The starting design was a 123-residue nanobody that adopted no well-defined position on its target, the Streptococcus copper chaperone CopZ. All structures were modelled, so every effect on binding was a prediction rather than a measurement.

Target sequence: MKQTLKLKNLSCQNCVKHVTNHLLDLDGVEEVKIQLEEQLAEVATSVAYDLERYQEVLEDTIYEVEELV

Starting nanobody: QVQLQESGGGLVQAGGSLRLSCTTSGFTGRIDMDSWFRQAPGEEREFVGAINVQTGDPDYADSVKGRFTISRDNAKNTFYLQMNSLKTEDTAVYYCAAEASEDYDSGRYKSYWGQGTQVTVSS

Structure prediction before any mutation:
């Protein structure tokens, strides 16, 4: 299944790499595709997570999840 | 213990320059990126710039492009933010952050933050 996240503070290509790595650390997440200009992450996952769980994953990082689309 | 320690903040007149340092210690893995953020009172935290440690490629927010420069001293594990042509709107607490692996062979990365250093630009 796919979940789409609206992100914040995604300001550089190296940021894209690091957000991808953080999201891939979640159990069941298989692929992450980030659209920097749109501030969107498409997450291919076998486990559906809610907004708070995605926010928790990035809690101690420079990046933020604004909403689950 | 991983630590980032900012230094070099202070009071400076508009048009002046200041260099911030971010000294890193206690890392057991690779630092992949150094980032600088700032936060003024009553404002959200704002991205200032970042440098990719492996390539040396920097990226800057539009508001500071051409005035601020990020550099690294490889021998000292220290990152610098050179701030030139300072404006009163640059007044903020500046934070250094790093993305680093947990150990040299790990693919897992974490973010680490410094405690911040105050920069005040007076007119």
């Amino acid at each position: 299944m796919k979940q789409t996240l609206k992100l914040k503070n995604l300001s550089c290509q190296n940021c894209v790499k690091h957000v991808t790595n953080h999201l891939l650390d979640l159990d069941g997440v298989e692929e992450v595709k980030i659209q920097l200009e749109e501030q969107l992450a498409e997450v291919a996952t076998s486990v559906a997570y809610d907004l708070e769980r995605y926010q928790e994953v990035l809690e101690d990082t420079i990046y933020e999840v604004e909403e689950l689309v | 213990q991983v630590q980032l320690q900012e230094s070099g903040g202070g009071l400076v007149q508009a048009g002046g320059s200041l260099r911030l340092s971010c000294t890193t210690s206690g890392f057991t893995g690779r630092i992949d990126m150094d980032s600088w953020f700032r936060q003024a009172p009553g404002e959200e935290r704002e991205f200032v710039g970042a440098i990719n440690v492996q390539t040396g490629d920097p990226d800057y927010a539009d508001s500071v492009k051409g005035r601020f420069t990020i550099s690294r001293d490889n021998a000292k594990n220290t990152f610098y933010l050179q701030m030139n042509s300072l404006k009163t709107e640059d007044t903020a607490v500046y934070y250094c952050a790093a993305e680093a692996s947990e150990d040299y062979d790990s693919g897992r990365y974490k973010s680490y933050w410094g405690q911040g250093t105050q920069v005040t630009v007076s007119s």

Residues were numbered sequentially along each chain, without an antibody scheme. Each variant was made from the parent, the best design so far, and its replacements were kept only if it improved on that parent.

With Q54E and S111A, the binder was predicted to bind more avidly, and this variant became the parent. A defined pose emerged in which Ala111 of CDR3 lay against target Thr61 and formed a main-chain hydrogen bond with target Asp60. Glu54 of CDR2 only grazed target Asn14 and Lys17. Neither replacement could be credited alone.

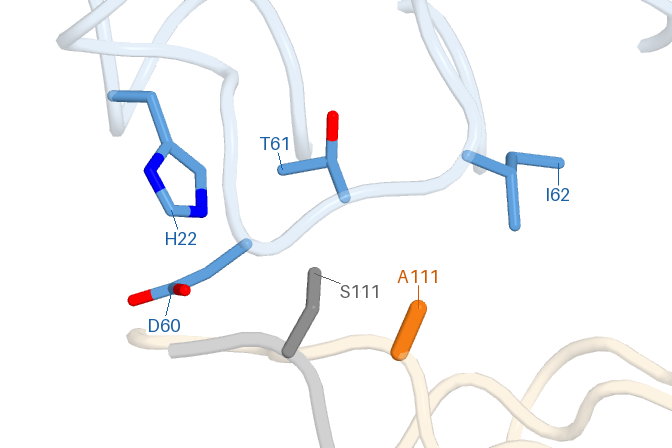
S111A beside target His22, Asp60, Thr61 and Ile62, with the old side chain gray, the new one orange and target residues blue. Dashes in these pictures mark polar contacts in a single prediction; some don't hold up in repeat predictions, and the text doesn't count them.

Swapped into the parent, S35A, E54S, E99G and R108K severely impaired predicted binding. The pose became uncertain. Glycine removed the Glu99 side chain, which had rested on target Ile62 and hydrogen-bonded to Tyr63, a plausible cause. Arg108 had also formed a salt bridge with target Asp25, whereas Ser35 and Glu54 had made only marginal contact.

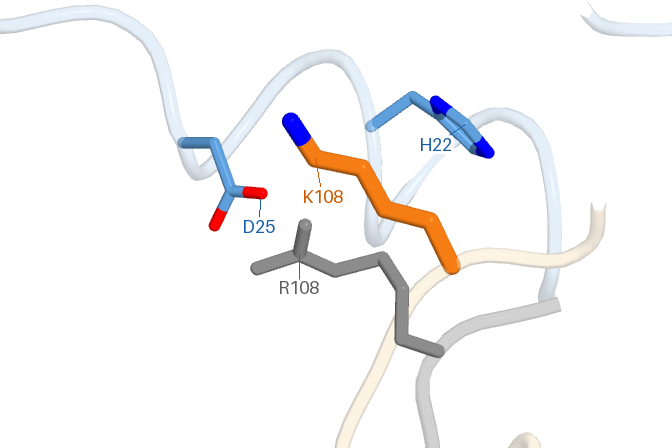
R108K near target His22 and Asp25.

The variant carrying N52D, G107R and Y109V was computed to bind less strongly than the parent. Asp52 kept the hydrogen bond to target Asn14, Arg107 gained a salt bridge with target Asp25, and Val109 preserved the tyrosine's contacts. However, position 52 left target Cys12, and binder Asp32 lost contacts with target Asn14 and Lys17, which may have outweighed the gain.

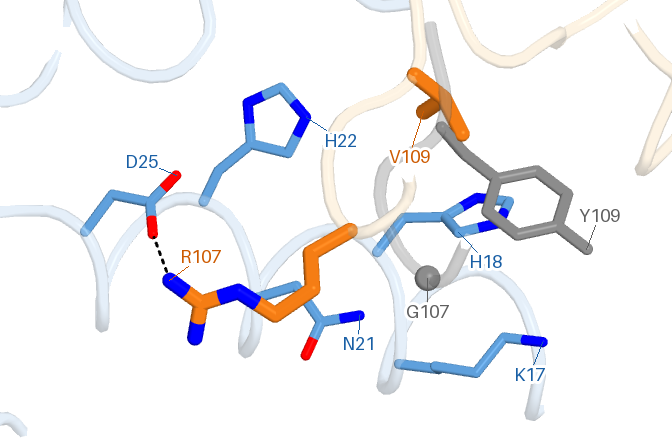
Y109V and G107R along target His18, Asn21, His22 and Asp25.

The N52D and E102R replacements greatly compromised predicted affinity. Asn52 had contacted target Cys12 and Asn14, while Glu102 had no steady partner. The variant had no reliable pose, and the earlier contacts did not explain so large a loss.

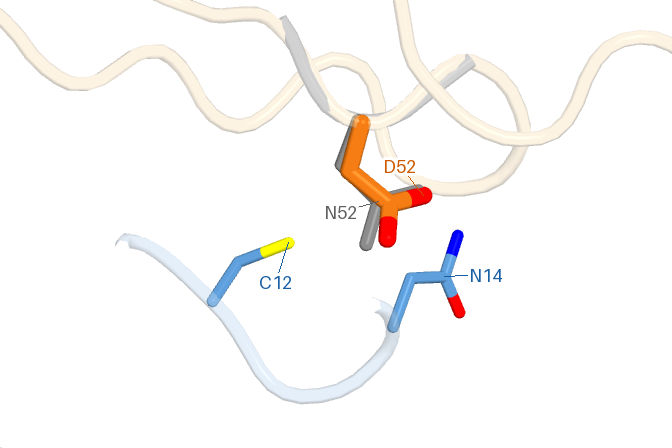
N52D laid onto the parent's pose, near target Cys12 and Asn14.

Once E102R and K110S were made, the modelled interaction was badly undermined. The binder no longer settled in place, although Lys110 had only brushed target Asp60 and Glu102 had made no lasting contact. Direct contacts again offered little explanation.

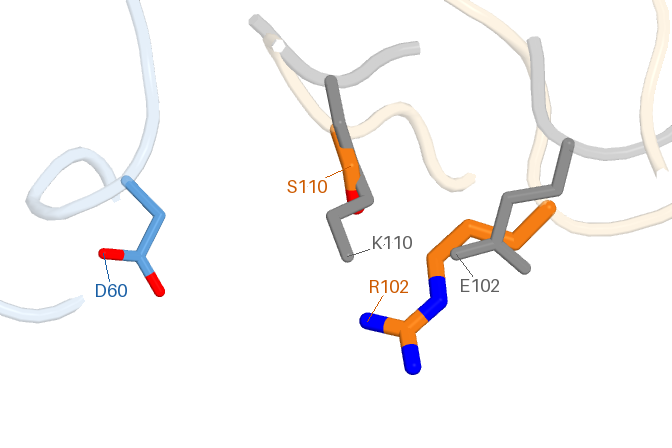
K110S and E102R near target Asp60.

With M33F, N52H and E54R, the binder was expected to bind far less avidly. Met33 and Asn52 had both engaged target Cys12 and Asn14, and the variant lacked a defined pose. Two rings may have crowded this patch, while Arg54 may have brought positive charge near target Lys17.

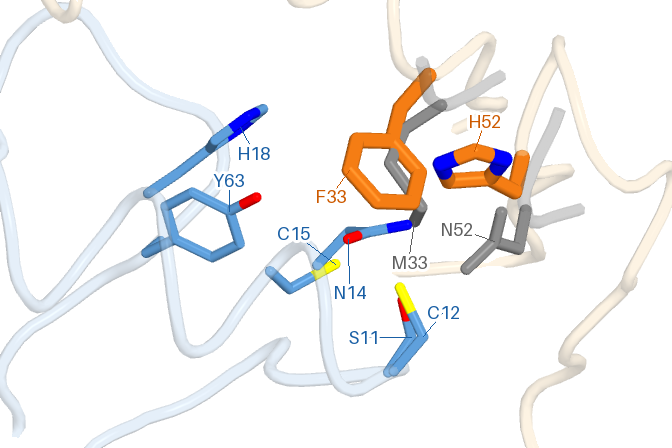
M33F and N52H around target Cys12, Asn14, Cys15 and His18.

Introduced into the parent, N52D and R108L impaired predicted binding. Leu108 lay against target Asn21 and His22 but could not replace the arginine's salt bridge with Asp25. Position 52 lost its packing on target Cys12, and binder Asp32 lost a hydrogen bond to target Asn14. A new bond from Glu99 to target His18 apparently did not compensate.

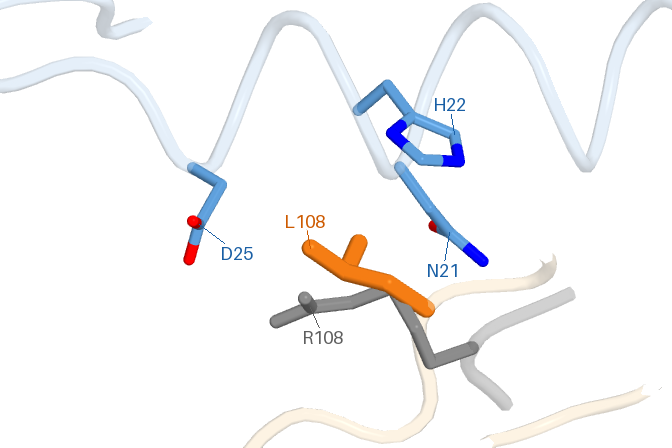
R108L beside target Asn21, His22 and Asp25.

The variant combining E102R, G107R, R108L and Y109V was predicted to bind more strongly, and became the parent. Arg107 took over the salt bridge with target Asp25, Leu108 covered target Asn21 and His22, and Val109 stayed on target His18. Arg102 made only glancing contact, and binder Asp32 lost its bonds to target Asn14. Each replacement had appeared in a losing variant; here Arg107 may have made Leu108 acceptable by supplying the missing charge.

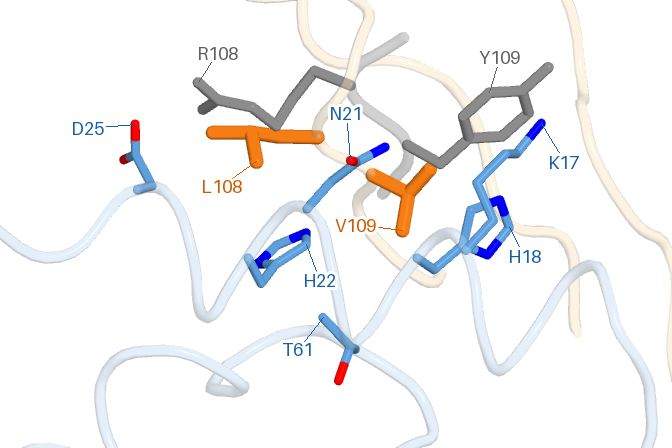
R108L and Y109V along target His18, Asn21, His22 and Asp25.

The E99L and L108N replacements compromised predicted affinity. Leu99 still lay against target Ile62 and Tyr63 but lacked the glutamate's hydrogen bonds to His18 and Tyr63, suggesting that nonpolar contact alone was insufficient there. Asn108 exchanged packing on target Asn21 for a hydrogen bond to Asp25.

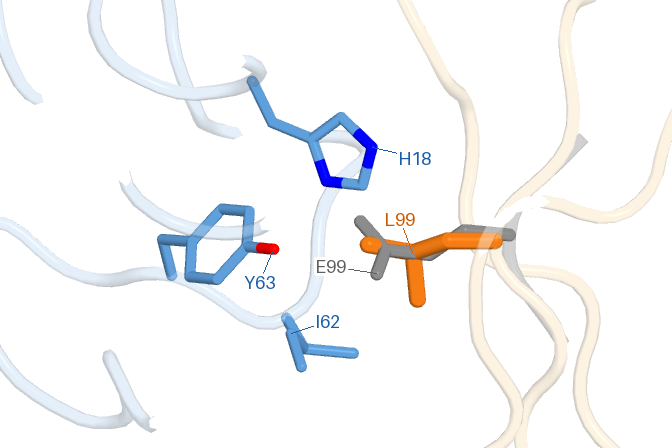
E99L among target His18, Ile62 and Tyr63.

Once D32A, N52I, L108Y and A111K were made, the computed interaction was greatly weakened. No dependable pose remained. Isoleucine could not reproduce the hydrogen bond from Asn52 to target Asn14, and the larger Tyr108 and Lys111 may have fitted poorly against target His22 and Thr61, respectively.

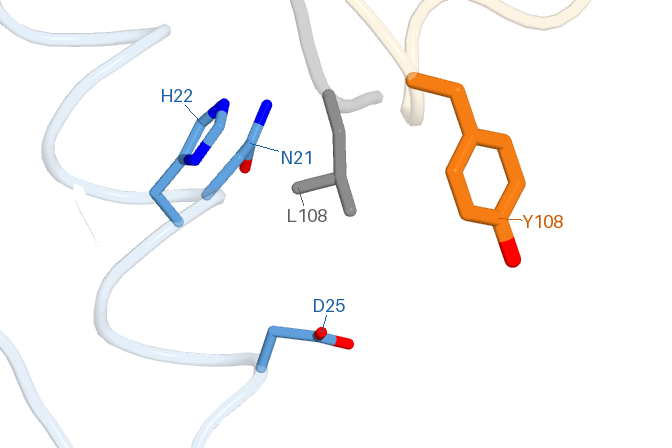
L108Y laid onto the parent's pose, near target Asn21, His22 and Asp25.

With E99M, L108S and A111K, the binder was predicted to bind far less avidly. Its placement was again unresolved. Methionine lacked the carboxylate that had bonded to target His18 and Tyr63, and serine offered less surface to target Asn21 and His22. Lys111 recurred, although its share of the loss could not be separated.

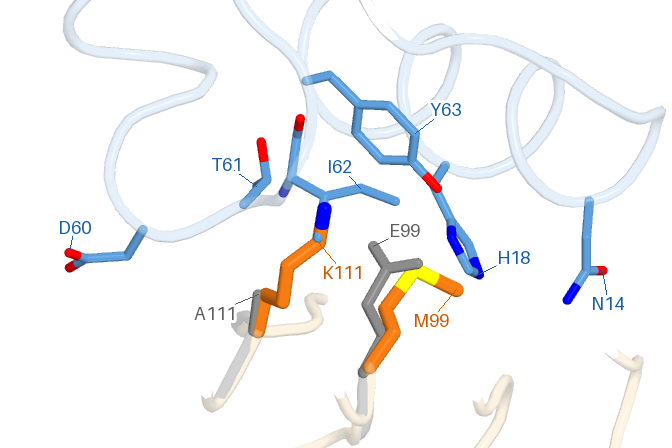
E99M and A111K laid onto the parent's pose, near target His18, Asp60, Thr61 and Tyr63.

Swapped into the parent, D57S and D59S boosted predicted binding, and both were carried forward. Asp59 had rested on target Cys12, whereas the smaller, neutral Ser59 touched and hydrogen-bonded to target Ser11. Position 57 had no steady contact before or after. The new bond or the reduced negative charge of CDR2 may have helped.

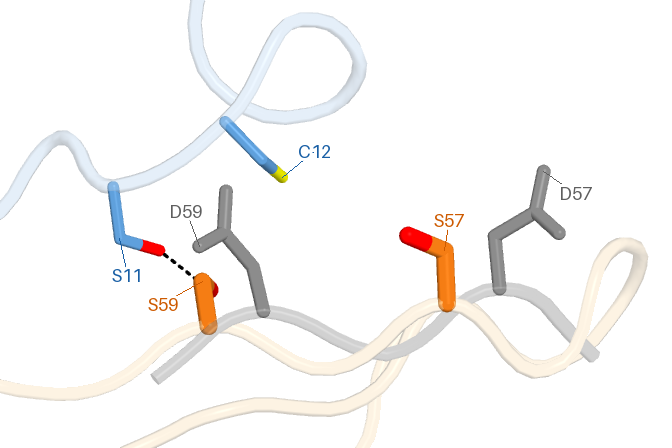
D59S and D57S with target Ser11 and Cys12.

The variant with E99T, D105R, R107Y and V109T was computed to bind less strongly than the parent. The short Thr99 lost the hydrogen bonds to target His18 and Tyr63, and Tyr107 lost the salt bridge with target Asp25. These losses probably outweighed an extra bond from Thr109 to target His22 and the removal of binder Asp105 from beside the like-charged Asp25.

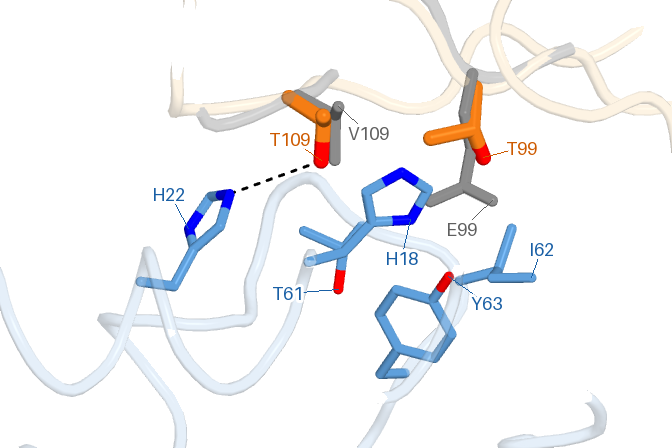
V109T and E99T near target His18, His22, Ile62 and Tyr63.

The S35W, D105H, V109L and A111S replacements sharply reduced predicted affinity. Trp35 reached target Ser11, Cys15, Ile62 and Tyr63, Ser111 added a bond to the backbone of target Asp60, and Leu109 kept the valine's contacts. Yet binder Met33 left target Cys15, and Arg107 left target Asn21, so the added bulk may have displaced neighbouring parts of the interface.

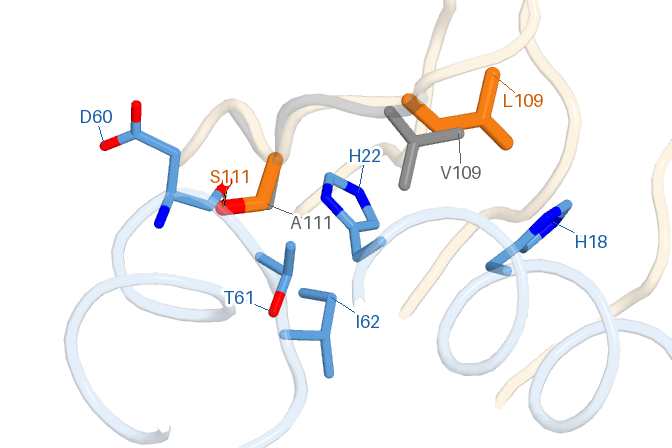
A111S and V109L near target His18, His22, Asp60 and Thr61.

Once N52D and V109P were made, the modelled interaction was severely undermined. Val109 had rested on target His18 and bonded through its backbone to His22. Proline, which restricts the backbone and lacks an amide hydrogen, kept neither contact and was the likelier cause, since Asp52 gained contacts with target Cys12 and Asn14. Framework Glu44 also lost its salt bridge with target Lys8.

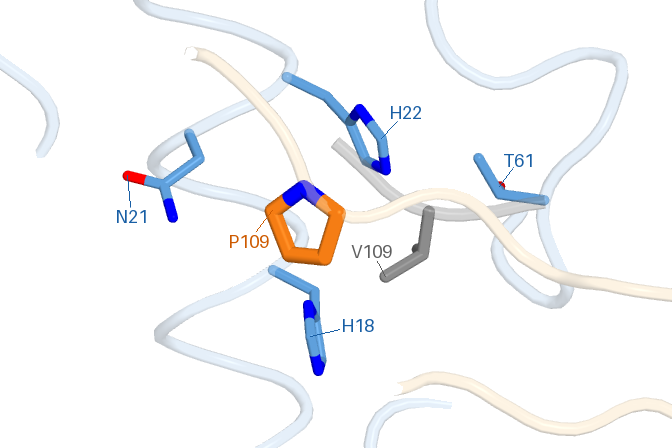
V109P near target His18, Asn21, His22 and Thr61.

With D32W, M33L and N52D, the binder was predicted to bind more avidly, and all three were kept. Trp32 laid its broad ring against target Asn14 and His18, which aspartate had scarcely reached. Leu33 retained only target Cys15 among the methionine's partners. Asp52 met target Cys12 and, like Glu54, hydrogen-bonded to target Asn14, while Ser59 lost its bond to target Ser11. N52D had previously accompanied only losses; removing the negative charge at position 32 may have made it easier to accommodate.

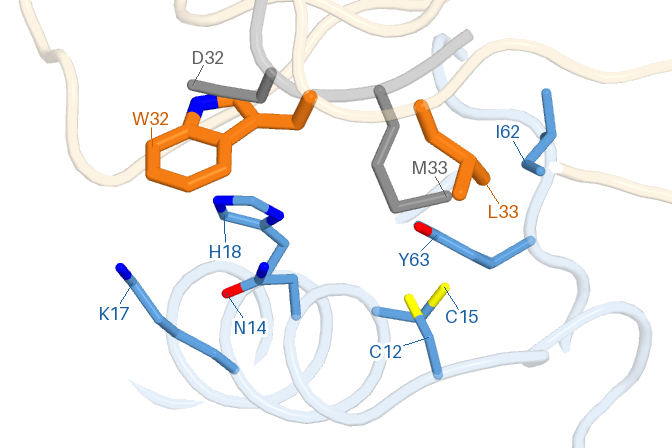
M33L and D32W around target Cys12, Asn14, Cys15 and His18.

This variant was the best overall, with a confidently modelled interface and far better predicted binding than the starting design.

Final nanobody: QVQLQESGGGLVQAGGSLRLSCTTSGFTGRIWLDSWFRQAPGEEREFVGAIDVETGSPSYADSVKGRFTISRDNAKNTFYLQMNSLKTEDTAVYYCAAEASRDYDSRLVKAYWGQGTQVTVSS

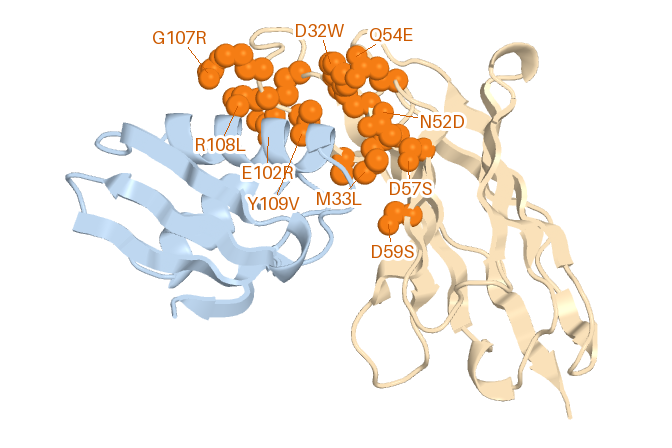
The final complex, with the target pale blue, the binder pale orange and side chains that differ from the start as orange spheres.

Because no replacement was tested alone, the target's preferences remained inferences. The predictions favored a CDR3 spanning the target helix and the loop from Asp60 to Tyr63. Against that loop they favored a hydrogen-bonding glutamate at binder position 99 and a small alanine at 111, with Arg102 pairing with target Asp60. Along the helix they favored an arginine able to reach target Asp25, leucine at 108 once Arg107 filled that role, and a residue such as valine at 109 that covered target His18 while its backbone bonded to His22.

Around target Cys12, Asn14 and Cys15, the favored combination was an aromatic residue at binder position 32, an aliphatic one at 33 and hydrogen-bond acceptors at 52 and 54, with serines at 57 and 59. Framework Phe37 and Trp113 covered target Ile62, and Glu44 paired with target Lys8. The predictions disfavored variants that replaced Glu99, gave up the salt bridge to target Asp25, or placed proline at 109, lysine at 111 or tryptophan at 35.